Designing a nanobody against a salmonid S100-type protein

The target is a Salmoninae protein containing an S100/CaBP-9k-type calcium-binding subdomain: MNHSDLENAINTLVTEFHAAAANNGPTLQAQEFRGLLSSQLPNLVTTGASEQGLGEVMRQMGVMDGEGITFNHFWRLIQSLATTQHGLRCSEEVSKCSCVLL

The starting binder is a 122-residue nanobody: QVQLVESGGGLVQPGGSLRLSCAASGFTVKDFFMTWVRQAPGKGPEWIADILLHFSFQRDDSTKGRFTISRDNAKNTLYLQMTSLKPEDTALYYCTAEDLGPDTSLPLESYRGPGTQVTVSS

The site includes helical target residues from Glu7 to His18 and from Asn72 to Ser80, along with loop residues Asn23 to Pro26, Thr70 and Phe71. Numbering runs sequentially along each chain and follows no antibody scheme. Every structure and outcome here is a computer prediction, not a laboratory measurement.

All mutations are in the binder. Each variant is made from, and compared with, the baseline: the best design so far, initially the starting binder.

Q: Can the Asp50 to Ile variant out-bind the baseline?

A: No, it is predicted to fall far short. Asp50, in CDR2, only grazes target Val14. Isoleucine might seem a natural neighbour for valine, but the variant cannot be placed on the target with confidence. That faint original contact does not explain so large a loss.

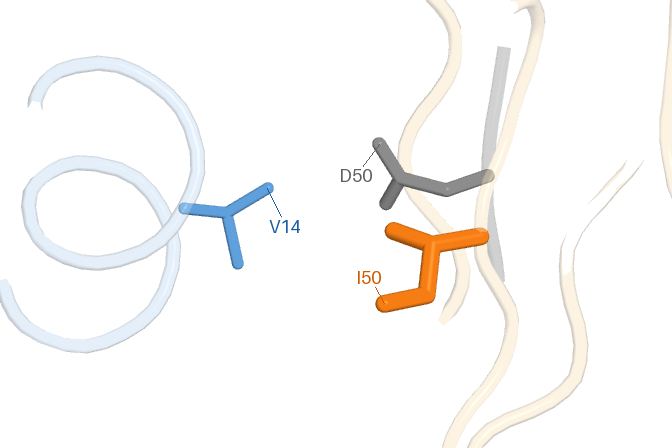
Asp50 to Ile near target Val14, with the old side chain gray, the new one orange and the target blue. These views use one predicted model apiece and draw its polar contacts as dashes; the text counts only contacts that most of the models share.

Q: Where does the Glu98 to Asp variant land relative to the baseline?

A: Below it in predicted binding. Glu98, in CDR3, hydrogen-bonds to the backbone of target Phe71 and Asn72 and rests against the latter. The variant has no reliable pose. Aspartate keeps the charge but is one carbon shorter, so reach probably matters.

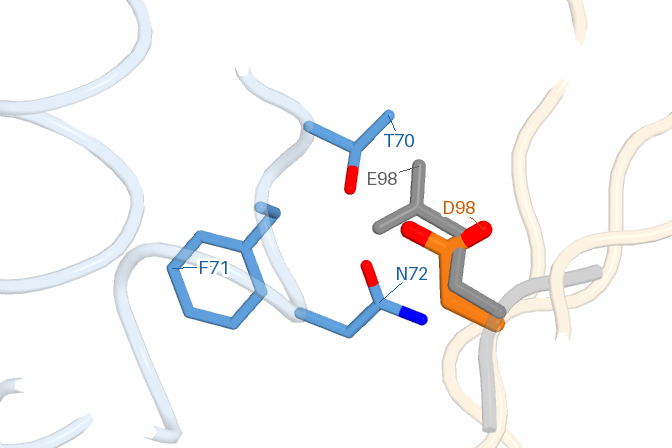
Glu98 to Asp beside target Thr70, Phe71 and Asn72.

Q: True or false: Leu108 to His changes binding very little.

A: False; predicted binding deteriorates sharply. Leu108, in CDR3, lies against target Asn72, His73 and Arg76, whereas histidine leaves the binding arrangement uncertain. Even polar residues offer carbon surfaces for packing, and a polar ring may cover these poorly.

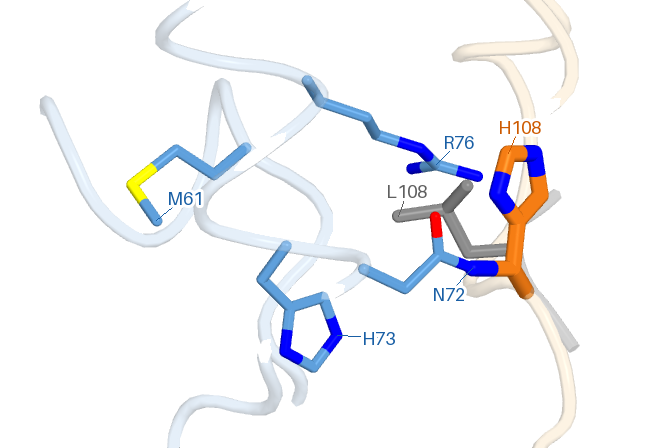
Leu108 to His among target Met61, Asn72, His73 and Arg76.

Q: Is binding gained or reduced with Leu108 to Ser?

A: Greatly reduced, in the prediction. No dependable complex emerges. Serine is small and polar, and probably cannot fill the space leucine occupies against target Asn72, His73 and Arg76.

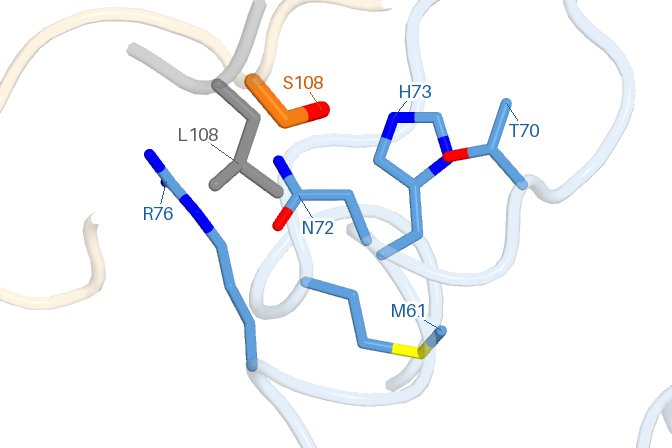
Leu108 to Ser near target Met61, Thr70, Asn72, His73 and Arg76.

Q: Phe33 to Leu, Thr104 to Phe and Leu108 to Ser together: good idea or bad idea for binding?

A: Bad idea; predicted binding drops steeply. In the baseline, Phe33 of CDR1 contacts target Val14 and Phe71, and Thr104 of CDR3 hydrogen-bonds through its backbone to target Arg76. The variant's contacts are uncertain. Ser108 is damaging alone and could account for the loss, so the other mutations cannot be judged here.

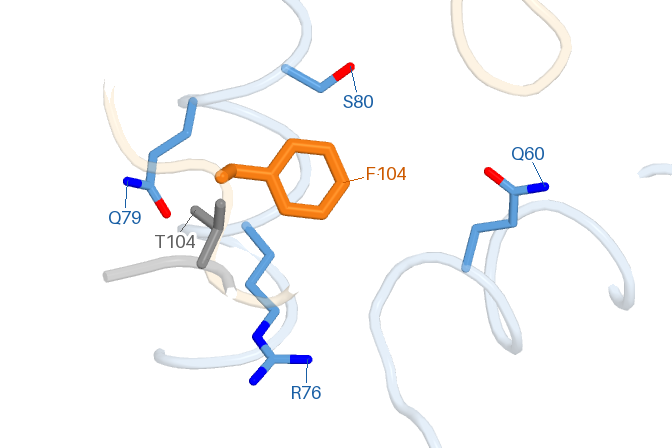
Thr104 to Phe near target Gln60, Arg76, Gln79 and Ser80.

Q: Does combining Leu53 to Phe, Thr104 to Phe and Leu108 to Phe strengthen the binder's hold?

A: Yes, it strengthens predicted binding, and this variant becomes the baseline. In CDR2, Leu53 hardly reaches target Ile10, while Phe53 packs against target Ile10 and Trp75. Phe104 trades a backbone hydrogen bond for packing along target Arg76 and Gln79. Phe108 keeps leucine's partners and adds target Met61 and Gly62.

Elsewhere, binder Asp50 gains packing and a hydrogen bond with target His18, and binder Leu52 meets target Phe71, while binder Pro102, Leu106 and Glu109 lose backbone hydrogen bonds. Broader packing plausibly outweighs those losses, but no single mutation can take the credit.

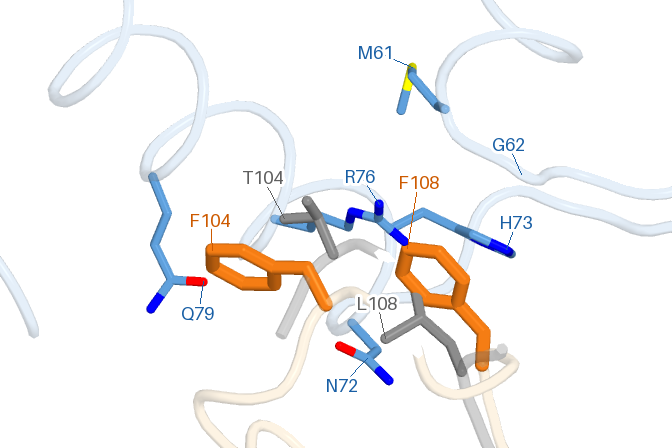
Leu108 to Phe and Thr104 to Phe with target Met61, Gly62, Asn72, His73, Arg76 and Gln79.

Q: Can the Phe57 to Asp variant out-bind the baseline?

A: No, its computed binding is far weaker. Phe57, in CDR2, covers target Asn11 and Val14, and the variant finds no convincing position. Aspartate probably sacrifices that cover while putting a charge beside a hydrophobic side chain.

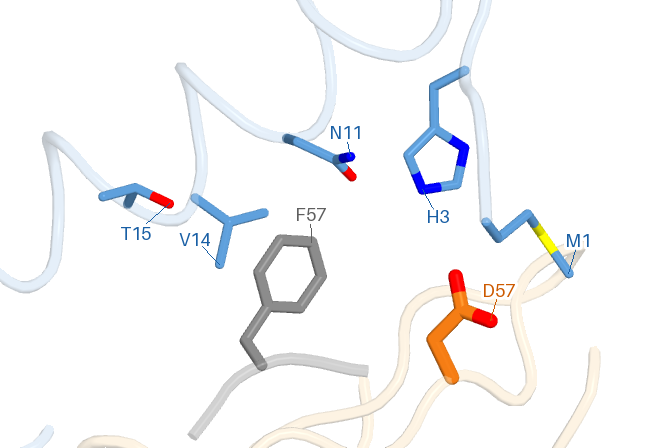
Phe57 to Asp, overlaid on the baseline pose, near target Asn11, Val14 and Thr15.

Q: Where does the Gly101 to Leu variant land relative to the baseline?

A: Far below it, by prediction. Neither residue at this CDR3 position touches the target consistently, yet binder Leu52 loses target Phe71 and binder Phe55 loses target Asn11. The effect seems indirect: glycine may permit a loop shape that leucine resists.

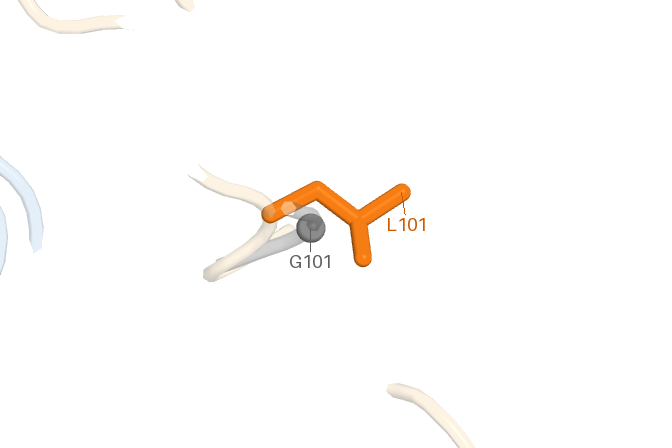
Gly101 to Leu, with no target residue close enough to draw.

Q: True or false: Leu100 to Phe changes binding very little.

A: False; modelled binding deteriorates badly. Leu100, in CDR3, nestles against target Phe71, Asn72 and Trp75. With phenylalanine, the pose is unreliable. Aromatic neighbours might seem to invite a ring, but the space may be too tight for one.

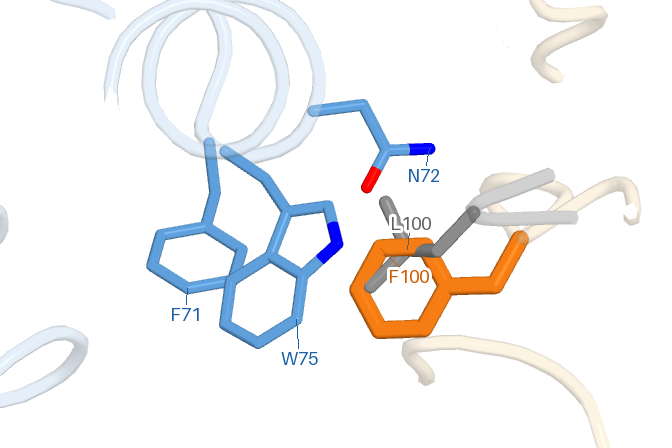
Leu100 to Phe beside target Phe71, Asn72 and Trp75.

Q: Is binding gained or reduced with Arg59 to Ser?

A: Neither; predicted binding is about the same, and the baseline keeps Arg59. This CDR2 arginine leans on target Asn24, to which serine hydrogen-bonds instead. Binder Trp47, in the framework, gains hydrogen bonds to target His18 and Asn24, but binder Leu52 and Phe53 part from target Phe71 and Trp75, respectively. The gains and losses appear to cancel.

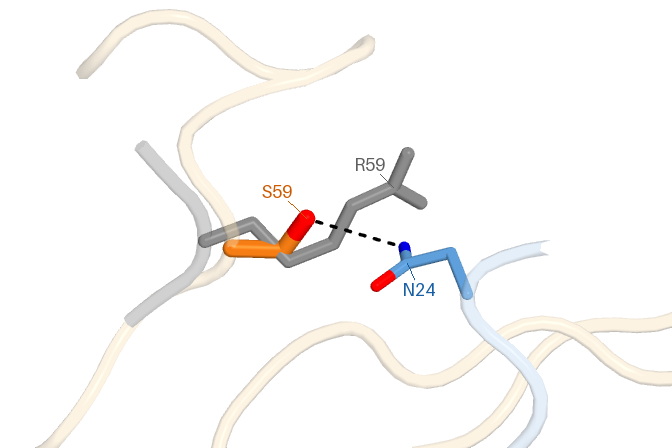
Arg59 to Ser beside target Asn24.

Q: Phe53 to Ile: good idea or bad idea for binding?

A: Bad idea; expected affinity falls a long way. Phe53 spans target Ile10 and Trp75, while isoleucine makes no lasting contact, and binder Leu52 also loses target Phe71. Hydrophobicity alone seems insufficient without the ring's reach, which fits the marginal contact of the original leucine.

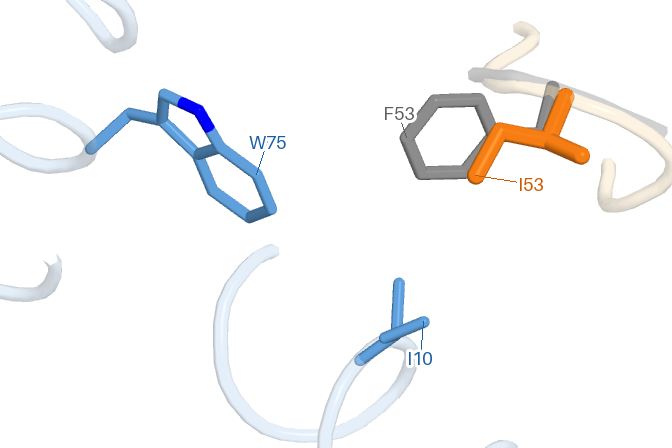
Phe53 to Ile with target Ile10 and Trp75.

Q: Does Phe33 to Arg strengthen the binder's hold?

A: No, predicted binding gets much weaker. Phe33 sits on the hydrophobic patch formed by target Val14 and Phe71, and arginine gives no trustworthy complex. Burying a positive charge there is likely costly.

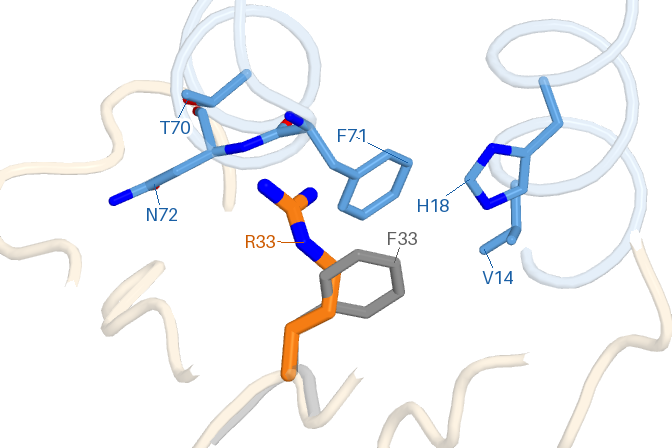
Phe33 to Arg, overlaid on the baseline pose, near target Val14, His18 and Phe71.

Q: Can the Phe108 to Pro variant out-bind the baseline?

A: No, it falls far short in the prediction. Phe108 touches target Met61, Gly62, Asn72, His73 and Arg76; the variant's placement is unresolved. Proline offers much less reach and constrains the backbone, and either could upset this part of CDR3.

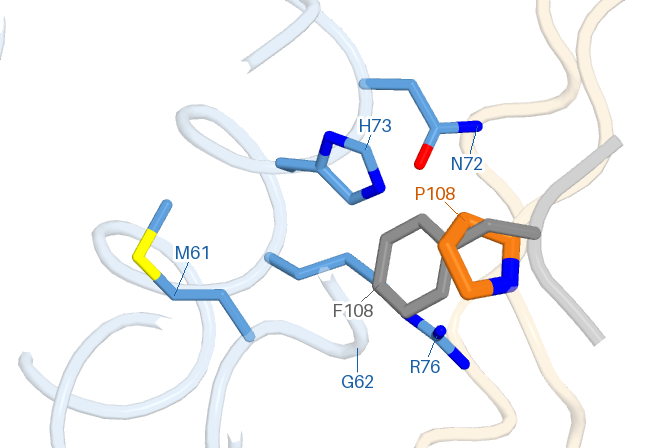
Phe108 to Pro among target Met61, Gly62, Asn72, His73 and Arg76.

Q: Where does a variant with Asp50 to Phe, Phe57 to Gln and Arg59 to Thr land?

A: Far below the baseline in computed binding. The original residues engage target His18, Asn11 with Val14, and Asn24, respectively, and no clear pose survives their replacement. Since position 59 tolerates serine, positions 50 and 57 are the likelier causes, though this variant cannot separate them.

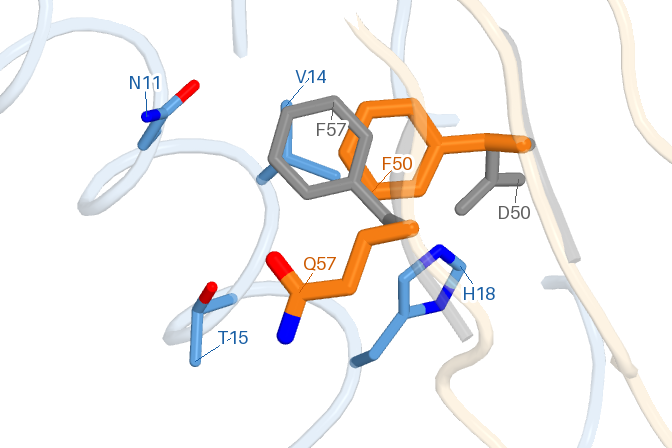
Phe57 to Gln and Asp50 to Phe, overlaid on the baseline pose, near target Asn11, Val14, Thr15 and His18.

Q: True or false: Phe104 to His changes binding very little.

A: False; a large loss is predicted. Phe104 lies along target Arg76 and Gln79, and histidine leaves the docking in doubt. Its smaller, more polar ring may be a poorer partner for those long side chains.

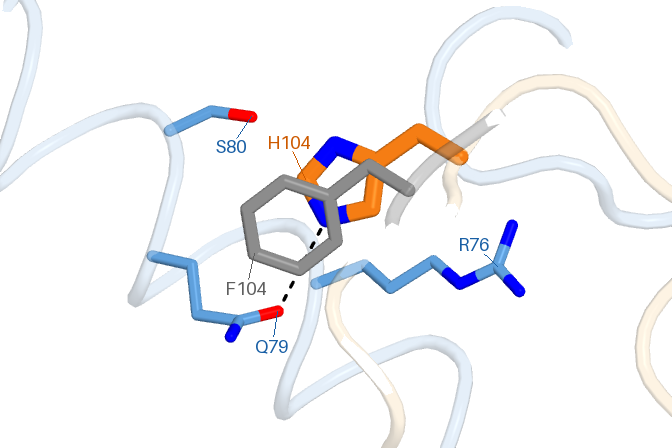
Phe104 to His beside target Arg76, Gln79 and Ser80.

Q: Is binding gained or reduced with Phe57 to Pro, Leu100 to Val and Phe104 to Val?

A: Reduced heavily, as modelled. Each mutation shrinks a side chain that packs against the target, near its Val14, Trp75 and Arg76, respectively, and no firm pose results. Lost packing is a plausible cause, as is backbone strain from proline, but the blame cannot be divided.

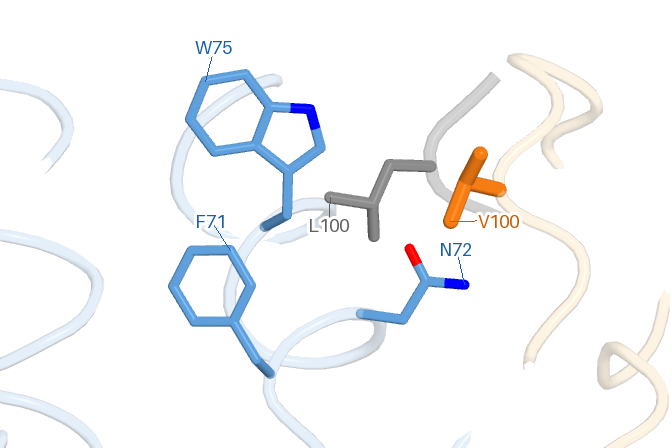
Leu100 to Val with target Phe71, Asn72 and Trp75.

Q: Phe55 to Leu: good idea or bad idea for binding?

A: Good idea; predicted affinity rises, and Leu55 joins the baseline. Phe55, in CDR2, touches the polar target residues His3, Glu7 and Asn11, whereas leucine settles against target Ile10. That hydrophobic match may explain the gain, even though binder Leu52 loses target Phe71 and binder Phe53 loses target Trp75.

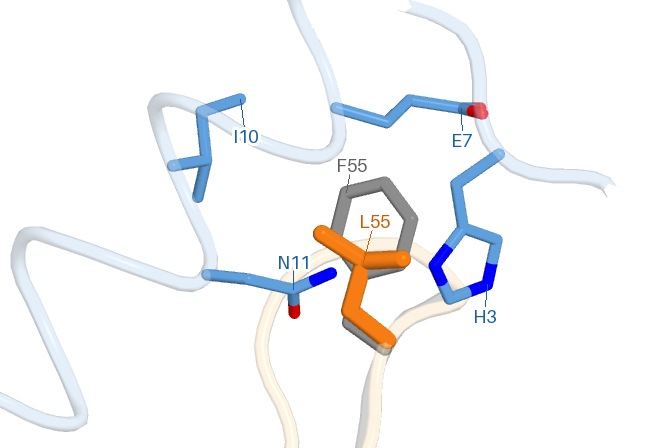
Phe55 to Leu near target His3, Glu7, Ile10 and Asn11.

Q: Does Leu55 to Gly strengthen the binder's hold?

A: No, binding is expected to weaken greatly. Glycine has no side chain to offer target Ile10, and the complex becomes poorly defined. Added flexibility in CDR2 may also contribute.

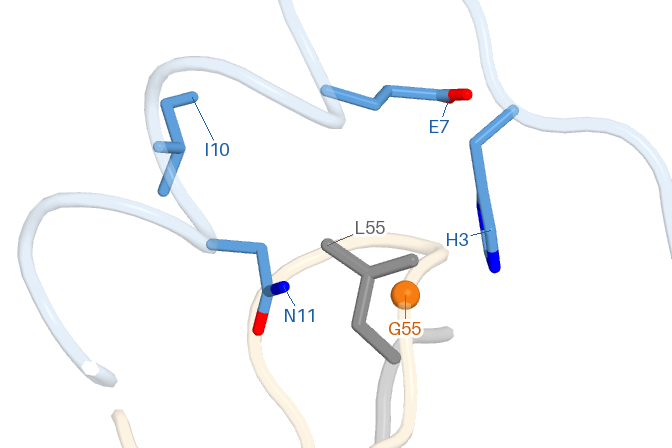
Leu55 to Gly near target His3, Glu7, Ile10 and Asn11.

Q: Can the Phe108 to Leu variant out-bind the baseline?

A: Yes, it is predicted to, and it becomes the baseline. With Leu55 present, Phe108 no longer holds a consistent target contact. Restoring leucine recovers packing against target Asn72, His73 and Arg76. Binder Leu52 and Phe53 regain target Phe71 and Trp75, and binder Asp99 adds a hydrogen bond to target Asn72, although binder Leu100 loses target Phe71 and Asn72. Leucine seems to fit better in this setting, so a mutation carried along in a successful group need not be the best choice at its position.

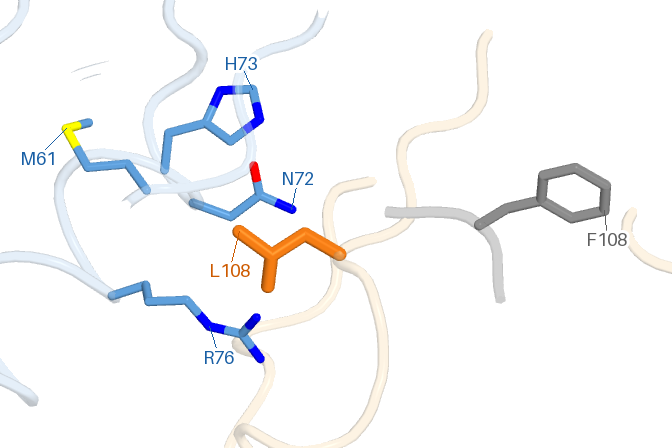
Phe108 to Leu, with the earlier binder overlaid on the new pose, near target Met61, Asn72, His73 and Arg76.

The best design overall carries Leu53 to Phe, Phe55 to Leu and Thr104 to Phe. It has a confidently modelled interface and is predicted to bind far better than the starting binder.

Its sequence is: QVQLVESGGGLVQPGGSLRLSCAASGFTVKDFFMTWVRQAPGKGPEWIADILFHLSFQRDDSTKGRFTISRDNAKNTLYLQMTSLKPEDTALYYCTAEDLGPDFSLPLESYRGPGTQVTVSS

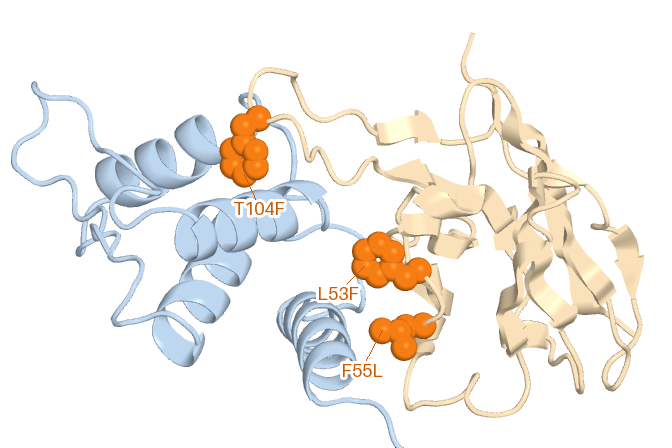
The whole final complex, with the target pale blue, the binder pale orange and side chains that differ from the start as orange spheres.

For this target, the predictions favor hydrophobic side chains matched in size to their sites. Binder Phe33 covers target Val14 and Phe71, Phe53 bridges target Ile10 and Trp75, Phe57 lies over target Asn11, Val14 and Thr15, and Phe104 follows target Arg76, Gln79 and Ser80. Leucine is preferred to phenylalanine at binder position 55 against target Ile10, at 100 against target Trp75, and at 108 against target Asn72, His73 and Arg76.

Around that packing, they favor keeping binder Asp50 for target His18, Glu98 for its reach to the target backbone, and Gly101 in CDR3. Binder position 59 accepts arginine or serine. Framework residues Val37, Pro45 and Trp47 meet the target loop at Pro26, but their alternatives are untested. The changes to avoid, by these predictions, are polar or charged replacements at binder positions 33, 57, 104 and 108, isoleucine at 50 or 53, a shorter acid at 98, extra bulk at 100 or 101, glycine at 55 and proline at 108.